Interviewer: The target is a Rieske domain-containing protein from Flavobacteriaceae: MKKLIFFFSLLGILTACSNDDNVNQNPNLLDVNVNYFVDMNLPQFNALNFPSNPVYIGNQGNGGIYVMNTGPNQFVAWDAADPNHPFTNECPTMELDGIQVTCACEGNTYELFTGNFMESENELQYTLWAYRVTVNGNNTLQITN

The starting design is a 63-residue minibinder: MKKKQPQELLEKLTPEELLLIIIYMRKLFQSNGLKNNPYYKELYQQLLKYYIKLLKEARKEKQ

Backbone model:
């Protein structure tokens, strides 16, 4: 009866299989390293203290990042590039309108609460590319991939 | 006294009230119990579409 010793080995394997975060898989976008600090006390980010008021962060990810408050201590961060075609100069960063973003090239429209598409000429395979948001003390956030 | 008008109640909600419902449902949706419930998923999507519609109407009324 040597079953108990073998059990300890399996437990170690299970914890190793539970990795840090989900890896986005998308052939149209690059998995660029993102580690961005947000101070919501600054005028640039003050809108993030209120739900449904997205803020654009340039020079991050593929097309920049839209970050938005979705409730008490809850935030989402999305790459601003349309995930359903390659990011190019002809199809740049999606345009913000309220809590929706729209690709000017193809008219693909997404809402920022879940990143899901709203309107499309065709069936879309990908929702918005997500980044992790960690809520810190002192009214600050960290956005990572 | 009758009080069964769920459709009529939903149509009378302000954007702020509807946002609160969406926030609470988002928290519940992250719970394991609601993650696999197709009725709650569809309801959440319908509420969000209606919230977006109300935001557009409110902007039009102000301008």
């Amino acid at each position: 009866m040597k079953k108990l010793i073998f059990f300890f080995s399996l437990l170690g394997i299970l914890t190793a299989c539970s990795n840090d975060d989900n890896v986005n898989q998308n052939p149209n976008l690059l998995d660029v390293n993102v580690n961005y600090f947000v101070d919501m006390n600054l005028p640039q980010f003050n809108a993030l203290n209120f739900p449904s008021n997205p803020v654009y962060i340039g020079n991050q990810g593929n097309g920049g990042i839209y970050v938005m408050n979705t409730g008490p201590n809850q935030f989402v961060a999305w790459d601003a590039a349309d995930p359903n075609h390659p990011f190019t100069n002809e199809c740049p960063t999606m345009e913000l309108d309220g809590i929706q973003v729209t690709c000017a090239c193809e008219g693909n429209t997404y809402e920022l609460f879940t990143g899901n598409f709203m309107e499309s000429e065709n069936e879309l395979q990908y929702t918005l590319w997500a980044y992790r948001v960690t809520v810190n003390g002192n009214n600050t956030l960290q956005i990572t991939n | 006294m009758k009080k069964k008008q769920p459709q009529e109640l939903l149509e009378k909600l302000t954007p702020e009230e509807l946002l609160l419902i969406i926030i609470y449902m988002r928290k519940l949706f992250q719970s394991n119990g609601l993650k696999n419930n197709p009725y709650y998923k569809e309801l959440y999507q319908q509420l969000l579409k209606y919230y977006i519609k109300l935001l557009k109407e409110a902007r039009k009324e102000k301008q």

What is the site like?

Designer: The target's strands contribute residues including T70, Q74 and the acidic D97 and E111. Its loops mix nonpolar P51, I99, F113, F117 and M118 with polar S52, N53, T114 and N116. Every structure, gain, loss and neutral effect here is computed rather than measured. The starting binder has no reliable pose on the target.

Interviewer: Would the binder edits K27L, I52Y and R59H together help or hurt?

Designer: Hurt, by prediction. They remove two positive charges from helices 2 and 3 and enlarge position 52, but neither version docks convincingly, so contacts cannot explain the loss.

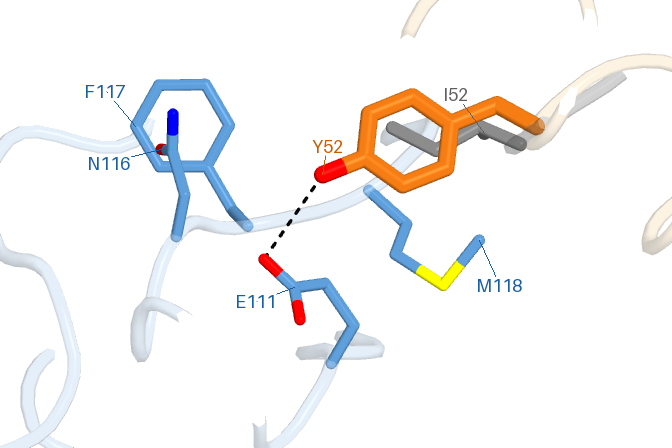
I52Y with target E111, N116, F117 and M118, the old binder overlaid on the new pose: old side chain gray, new orange, target residues blue. In every panel, a dashed line is a polar contact in that particular model; some don't hold up in repeat predictions, and the text doesn't count them.

Interviewer: How would binding shift with L19A, Q45R and L48V?

Designer: It is predicted to weaken. Shortening leucines on helices 2 and 3 may sacrifice useful nonpolar surface, but the pose stays uncertain and no edit is isolated.

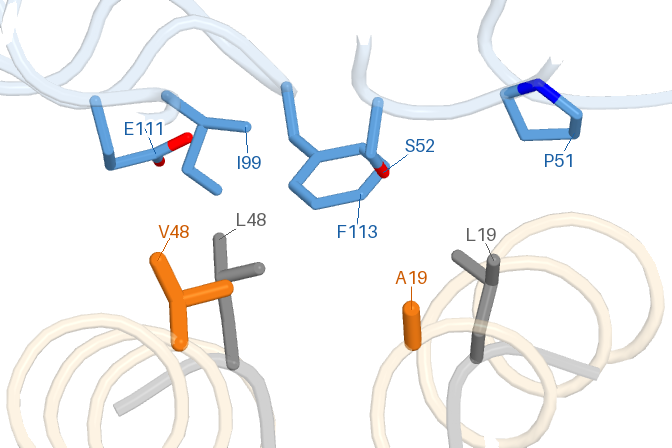
L48V and L19A with target P51, S52, I99, E111 and F113.

Interviewer: How is binding affected by L19R, I52L and R59Q?

Designer: Negatively, in the model. Binder L19 is again replaced, now by a charged residue, but with three edits and no dependable pose, the cause remains open.

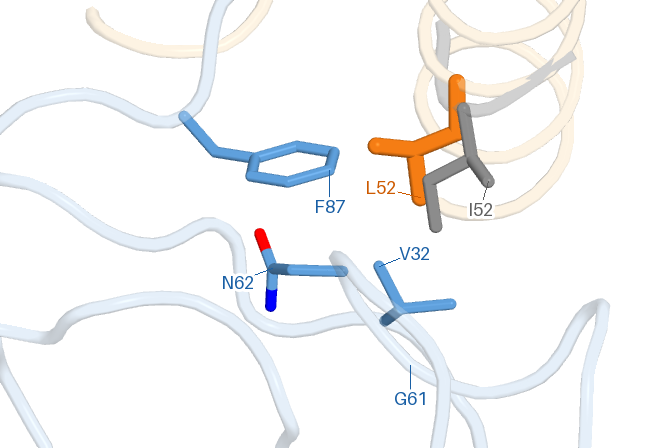
I52L, overlaid on the new pose, with target V32, G61, N62 and F87.

Interviewer: Would L48Y alone make the binder better?

Designer: Probably not; the prediction is worse. A bulky, polar-tipped ring may suit this helix 3 position less than leucine, though there are no trustworthy contacts to check. The start remains the running best.

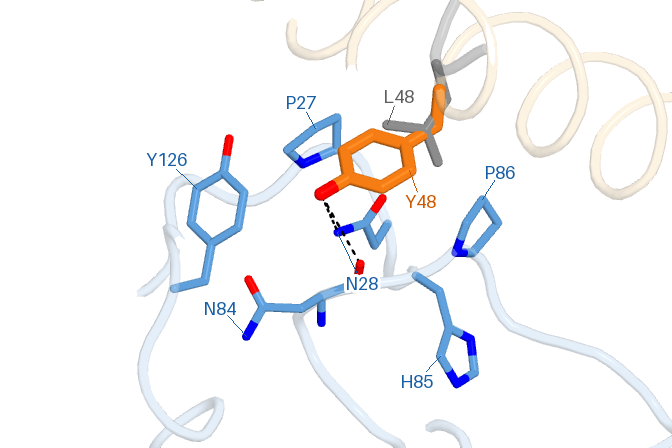
L48Y, overlaid on the new pose, with target P27, N28, H85, P86 and Y126.

Interviewer: Is L55R favourable for binding?

Designer: Yes, it is predicted to be, and this variant becomes the running best. A defined pose emerges, with the helix 3 arginine hydrogen-bonding to the side chain and backbone of target S52 and resting against G98. Leucine cannot donate such bonds, so they may help locate the helix.

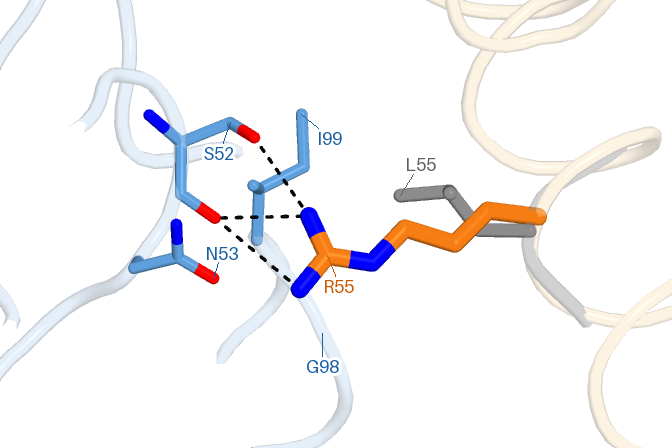
L55R, overlaid on the new pose, with target S52, N53, G98 and I99.

Interviewer: Would adding K41R help or hurt?

Designer: Neither, really, by prediction, so it is dropped. The helix 3 lysine has no consistent target partner, and arginine, equally positive, only grazes target N116.

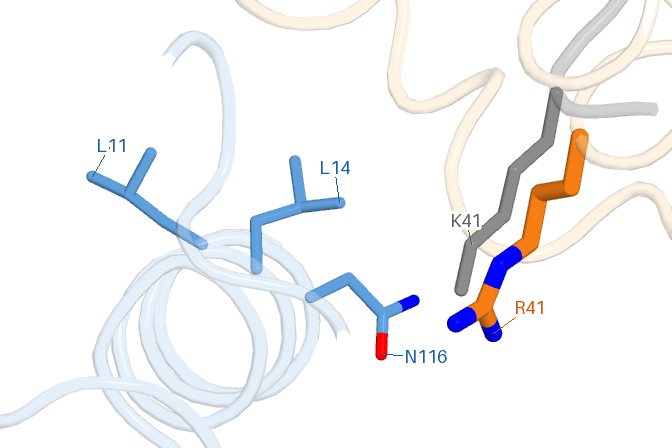
K41R with target L11, L14 and N116.

Interviewer: How would binding shift with K41F instead?

Designer: No shift is expected. The ring also just brushes target N116, apparently burying too little surface to matter. Lysine stays.

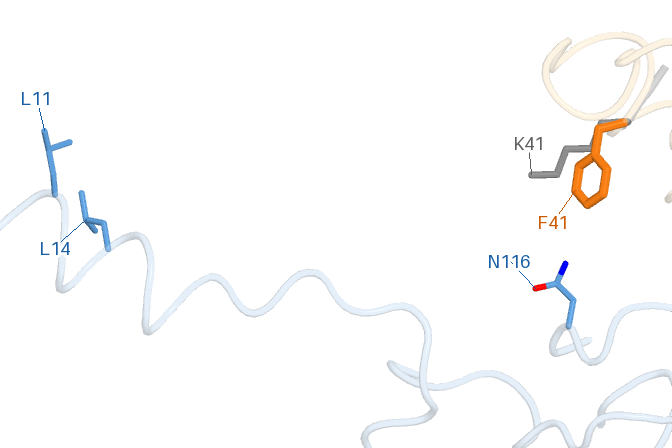
K41F with target L11, L14 and N116.

Interviewer: How is binding affected by Y44F?

Designer: Positively, with a large predicted gain, so it joins L55R in the running best. On helix 3, tyrosine lies against target T114; phenylalanine meets both T114 and F113. Burying a hydroxyl without a partner is costly, so removing it plausibly lets the ring settle against this patch.

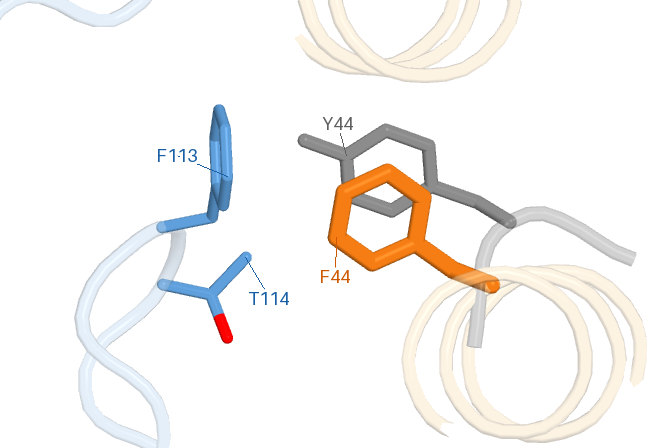
Y44F with target F113 and T114.

Interviewer: With F44 in place, would K41R make the binder better?

Designer: Probably not; the prediction is about unchanged, and the edit is left out. Where lysine skims target N116, arginine lies against N116 and F117 and hydrogen-bonds to the F117 backbone. That bond may merely replace one to water.

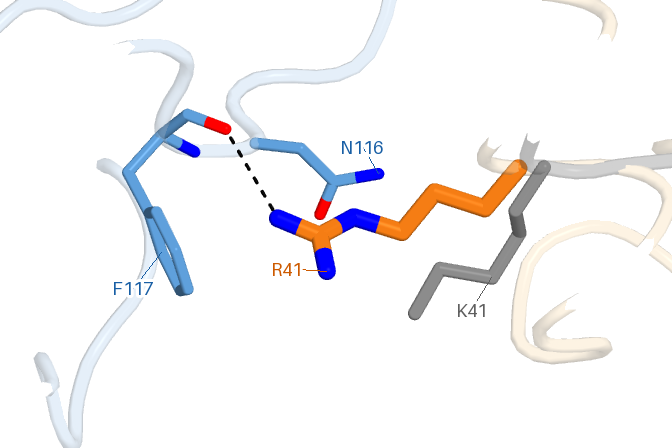
K41R with target N116 and F117.

Interviewer: Are I22L, Q30E and Y51A favourable together?

Designer: No, strongly unfavourable in the model, and the pose becomes unreliable. Beforehand, binder I22 on helix 2 contacts target F113, and Q30 grazes target Q74. Binder Y51 on helix 3 covers target S52 and I99, hydrogen-bonding to S52. Alanine can do neither job, making it a suspect, though the edits are not separated.

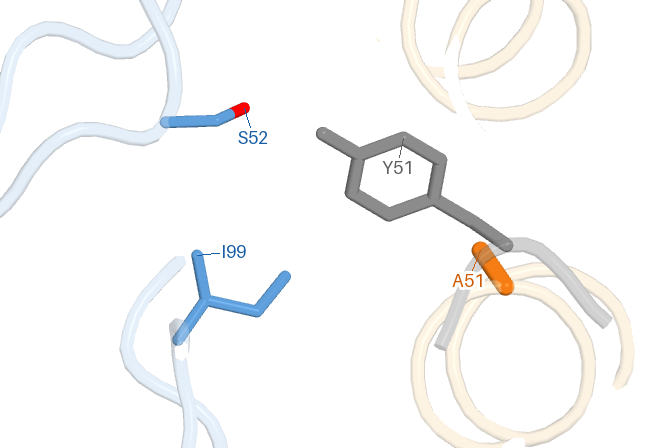
Y51A with target S52 and I99.

Interviewer: Would I23M help or hurt?

Designer: Neither, by prediction, so isoleucine stays. Both side chains reach from helix 2 to target P51, T70 and G71, suggesting that this patch accepts different nonpolar shapes.

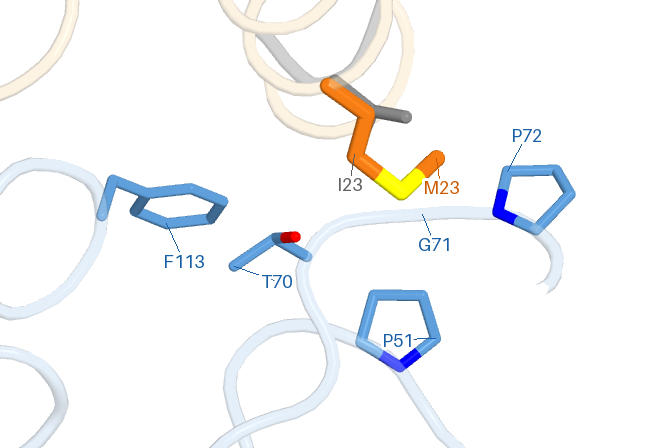
I23M with target P51, T70, G71, P72 and F113.

Interviewer: How would binding shift with I22V, I23N and Y51L?

Designer: It is predicted to weaken sharply, so none is kept. Binder V22 still meets target F113. N23 hydrogen-bonds to target T70 and Q74 but leaves P51 and G71, while L51 exchanges target S52 and I99 for F113. Binder R26 also loses its bond to the target F113 backbone. The new contacts apparently cannot repay those losses, but no single edit can be blamed.

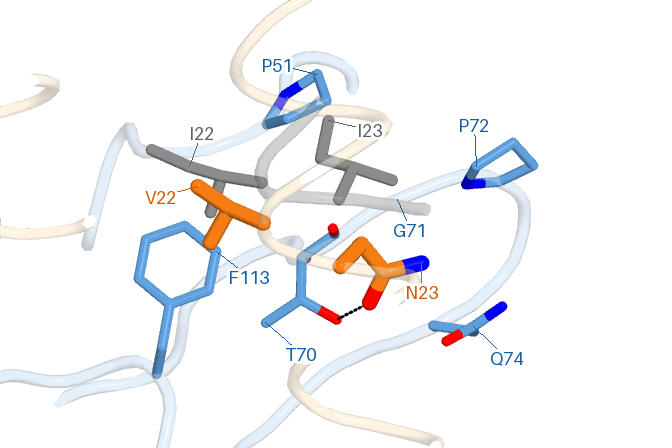
I23N and I22V with target P51, T70, G71, Q74 and F113.

Interviewer: How is binding affected by K56R?

Designer: It isn't, really, in the model, so lysine stays. On helix 3, lysine hardly reaches target D97 and Q100; arginine forms a salt bridge with the first and a hydrogen bond with the second. The cost of shedding water may cancel the benefit.

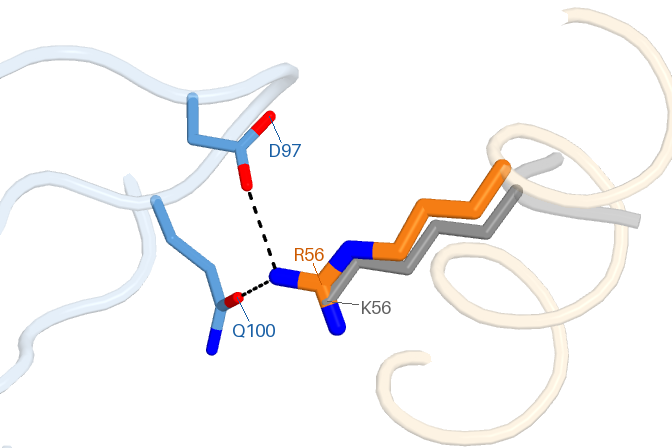
K56R with target D97 and Q100.

Interviewer: Would L48E make the binder better?

Designer: Probably not; the prediction is far worse, and the edit is discarded. Leucine sits against target E111 and F113, whereas the glutamate variant has no convincing pose. A negative charge beside an acid and a nonpolar ring probably brings both repulsion and a burial penalty.

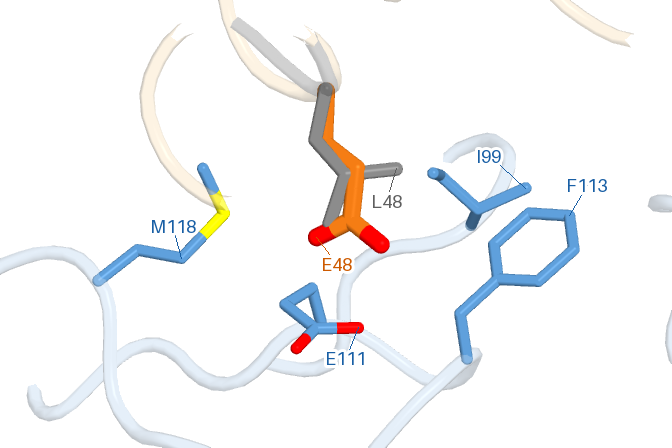
L48E, overlaid on the earlier pose, with target I99, E111, F113 and M118.

Interviewer: Are Q30L, K41R and Q45N favourable together?

Designer: Yes, by prediction, and all three enter the running best. Position 30 on helix 2 moves from brushing target Q74 to brushing T114. R41 settles against target N116 and F117. On helix 3, Q45 only skims the target, whereas the shorter N45 hydrogen-bonds to its F117 backbone and contacts M118. Binder loop residue K35 also gains bonds to target T114 and N116, while binder I52 leaves M118. K41R alone looks neutral, so the gain probably needs another of these edits or their combination.

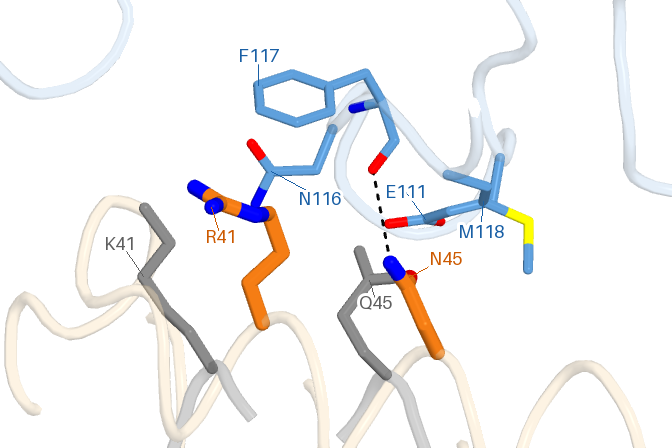
Q45N and K41R with target E111, N116, F117 and M118.

Interviewer: Would K35V help or hurt?

Designer: Neither, really, in the model, so lysine stays. Valine loses the bond to the target T114 backbone but still touches that residue, and its own backbone still bonds to target N116. The lysine's side-chain bond therefore seems dispensable.

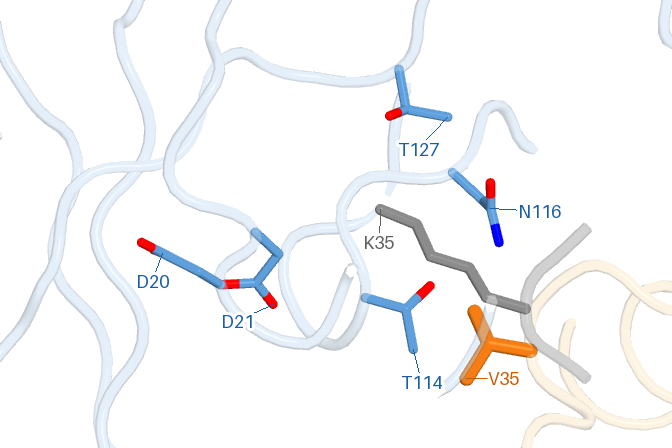
K35V with target D20, D21, T114, N116 and T127.

Interviewer: Which design is best overall?

Designer: The one carrying Q30L, K41R, Y44F, Q45N and L55R, which has a confidently modelled interface and is predicted to be far better than the start: MKKKQPQELLEKLTPEELLLIIIYMRKLFLSNGLKNNPYYRELFNQLLKYYIKLRKEARKEKQ

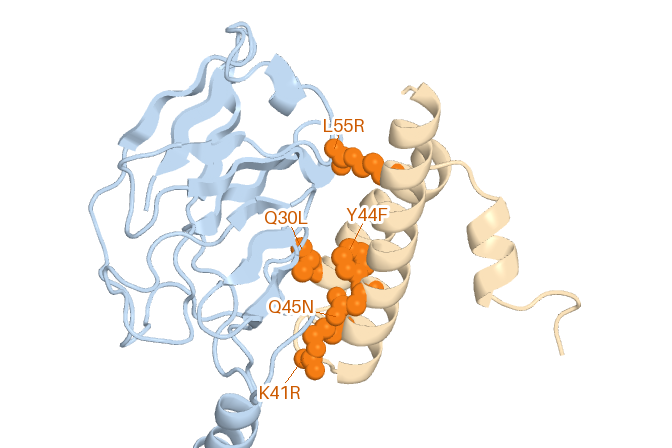
The final complex, target pale blue and binder pale orange, with side chains that differ from the start as orange spheres.

Interviewer: What does this target want from a binder?

Designer: The predictions favour nonpolar side chains around target F113, supplied by binder L19, I22, F44 and L48. Single edits support phenylalanine over tyrosine at 44, and leucine over tyrosine or glutamate at 48. Position 23 accepts isoleucine or methionine.

Around that core, they favour hydrogen-bond donors, most clearly binder R55, which reaches target S52 and N53 in the final model. Binder Y51 bonds to target S52, R26 to target T70 and the F113 backbone, and N45 to the target F117 backbone, though their individual worth is untested.

They argue against an acid at 48 and, less certainly because those edits come in groups, against shrinking or charging 19, making 23 polar or removing the tyrosine at 51. Extra polar contacts at 41 or 56 alone bring no predicted gain.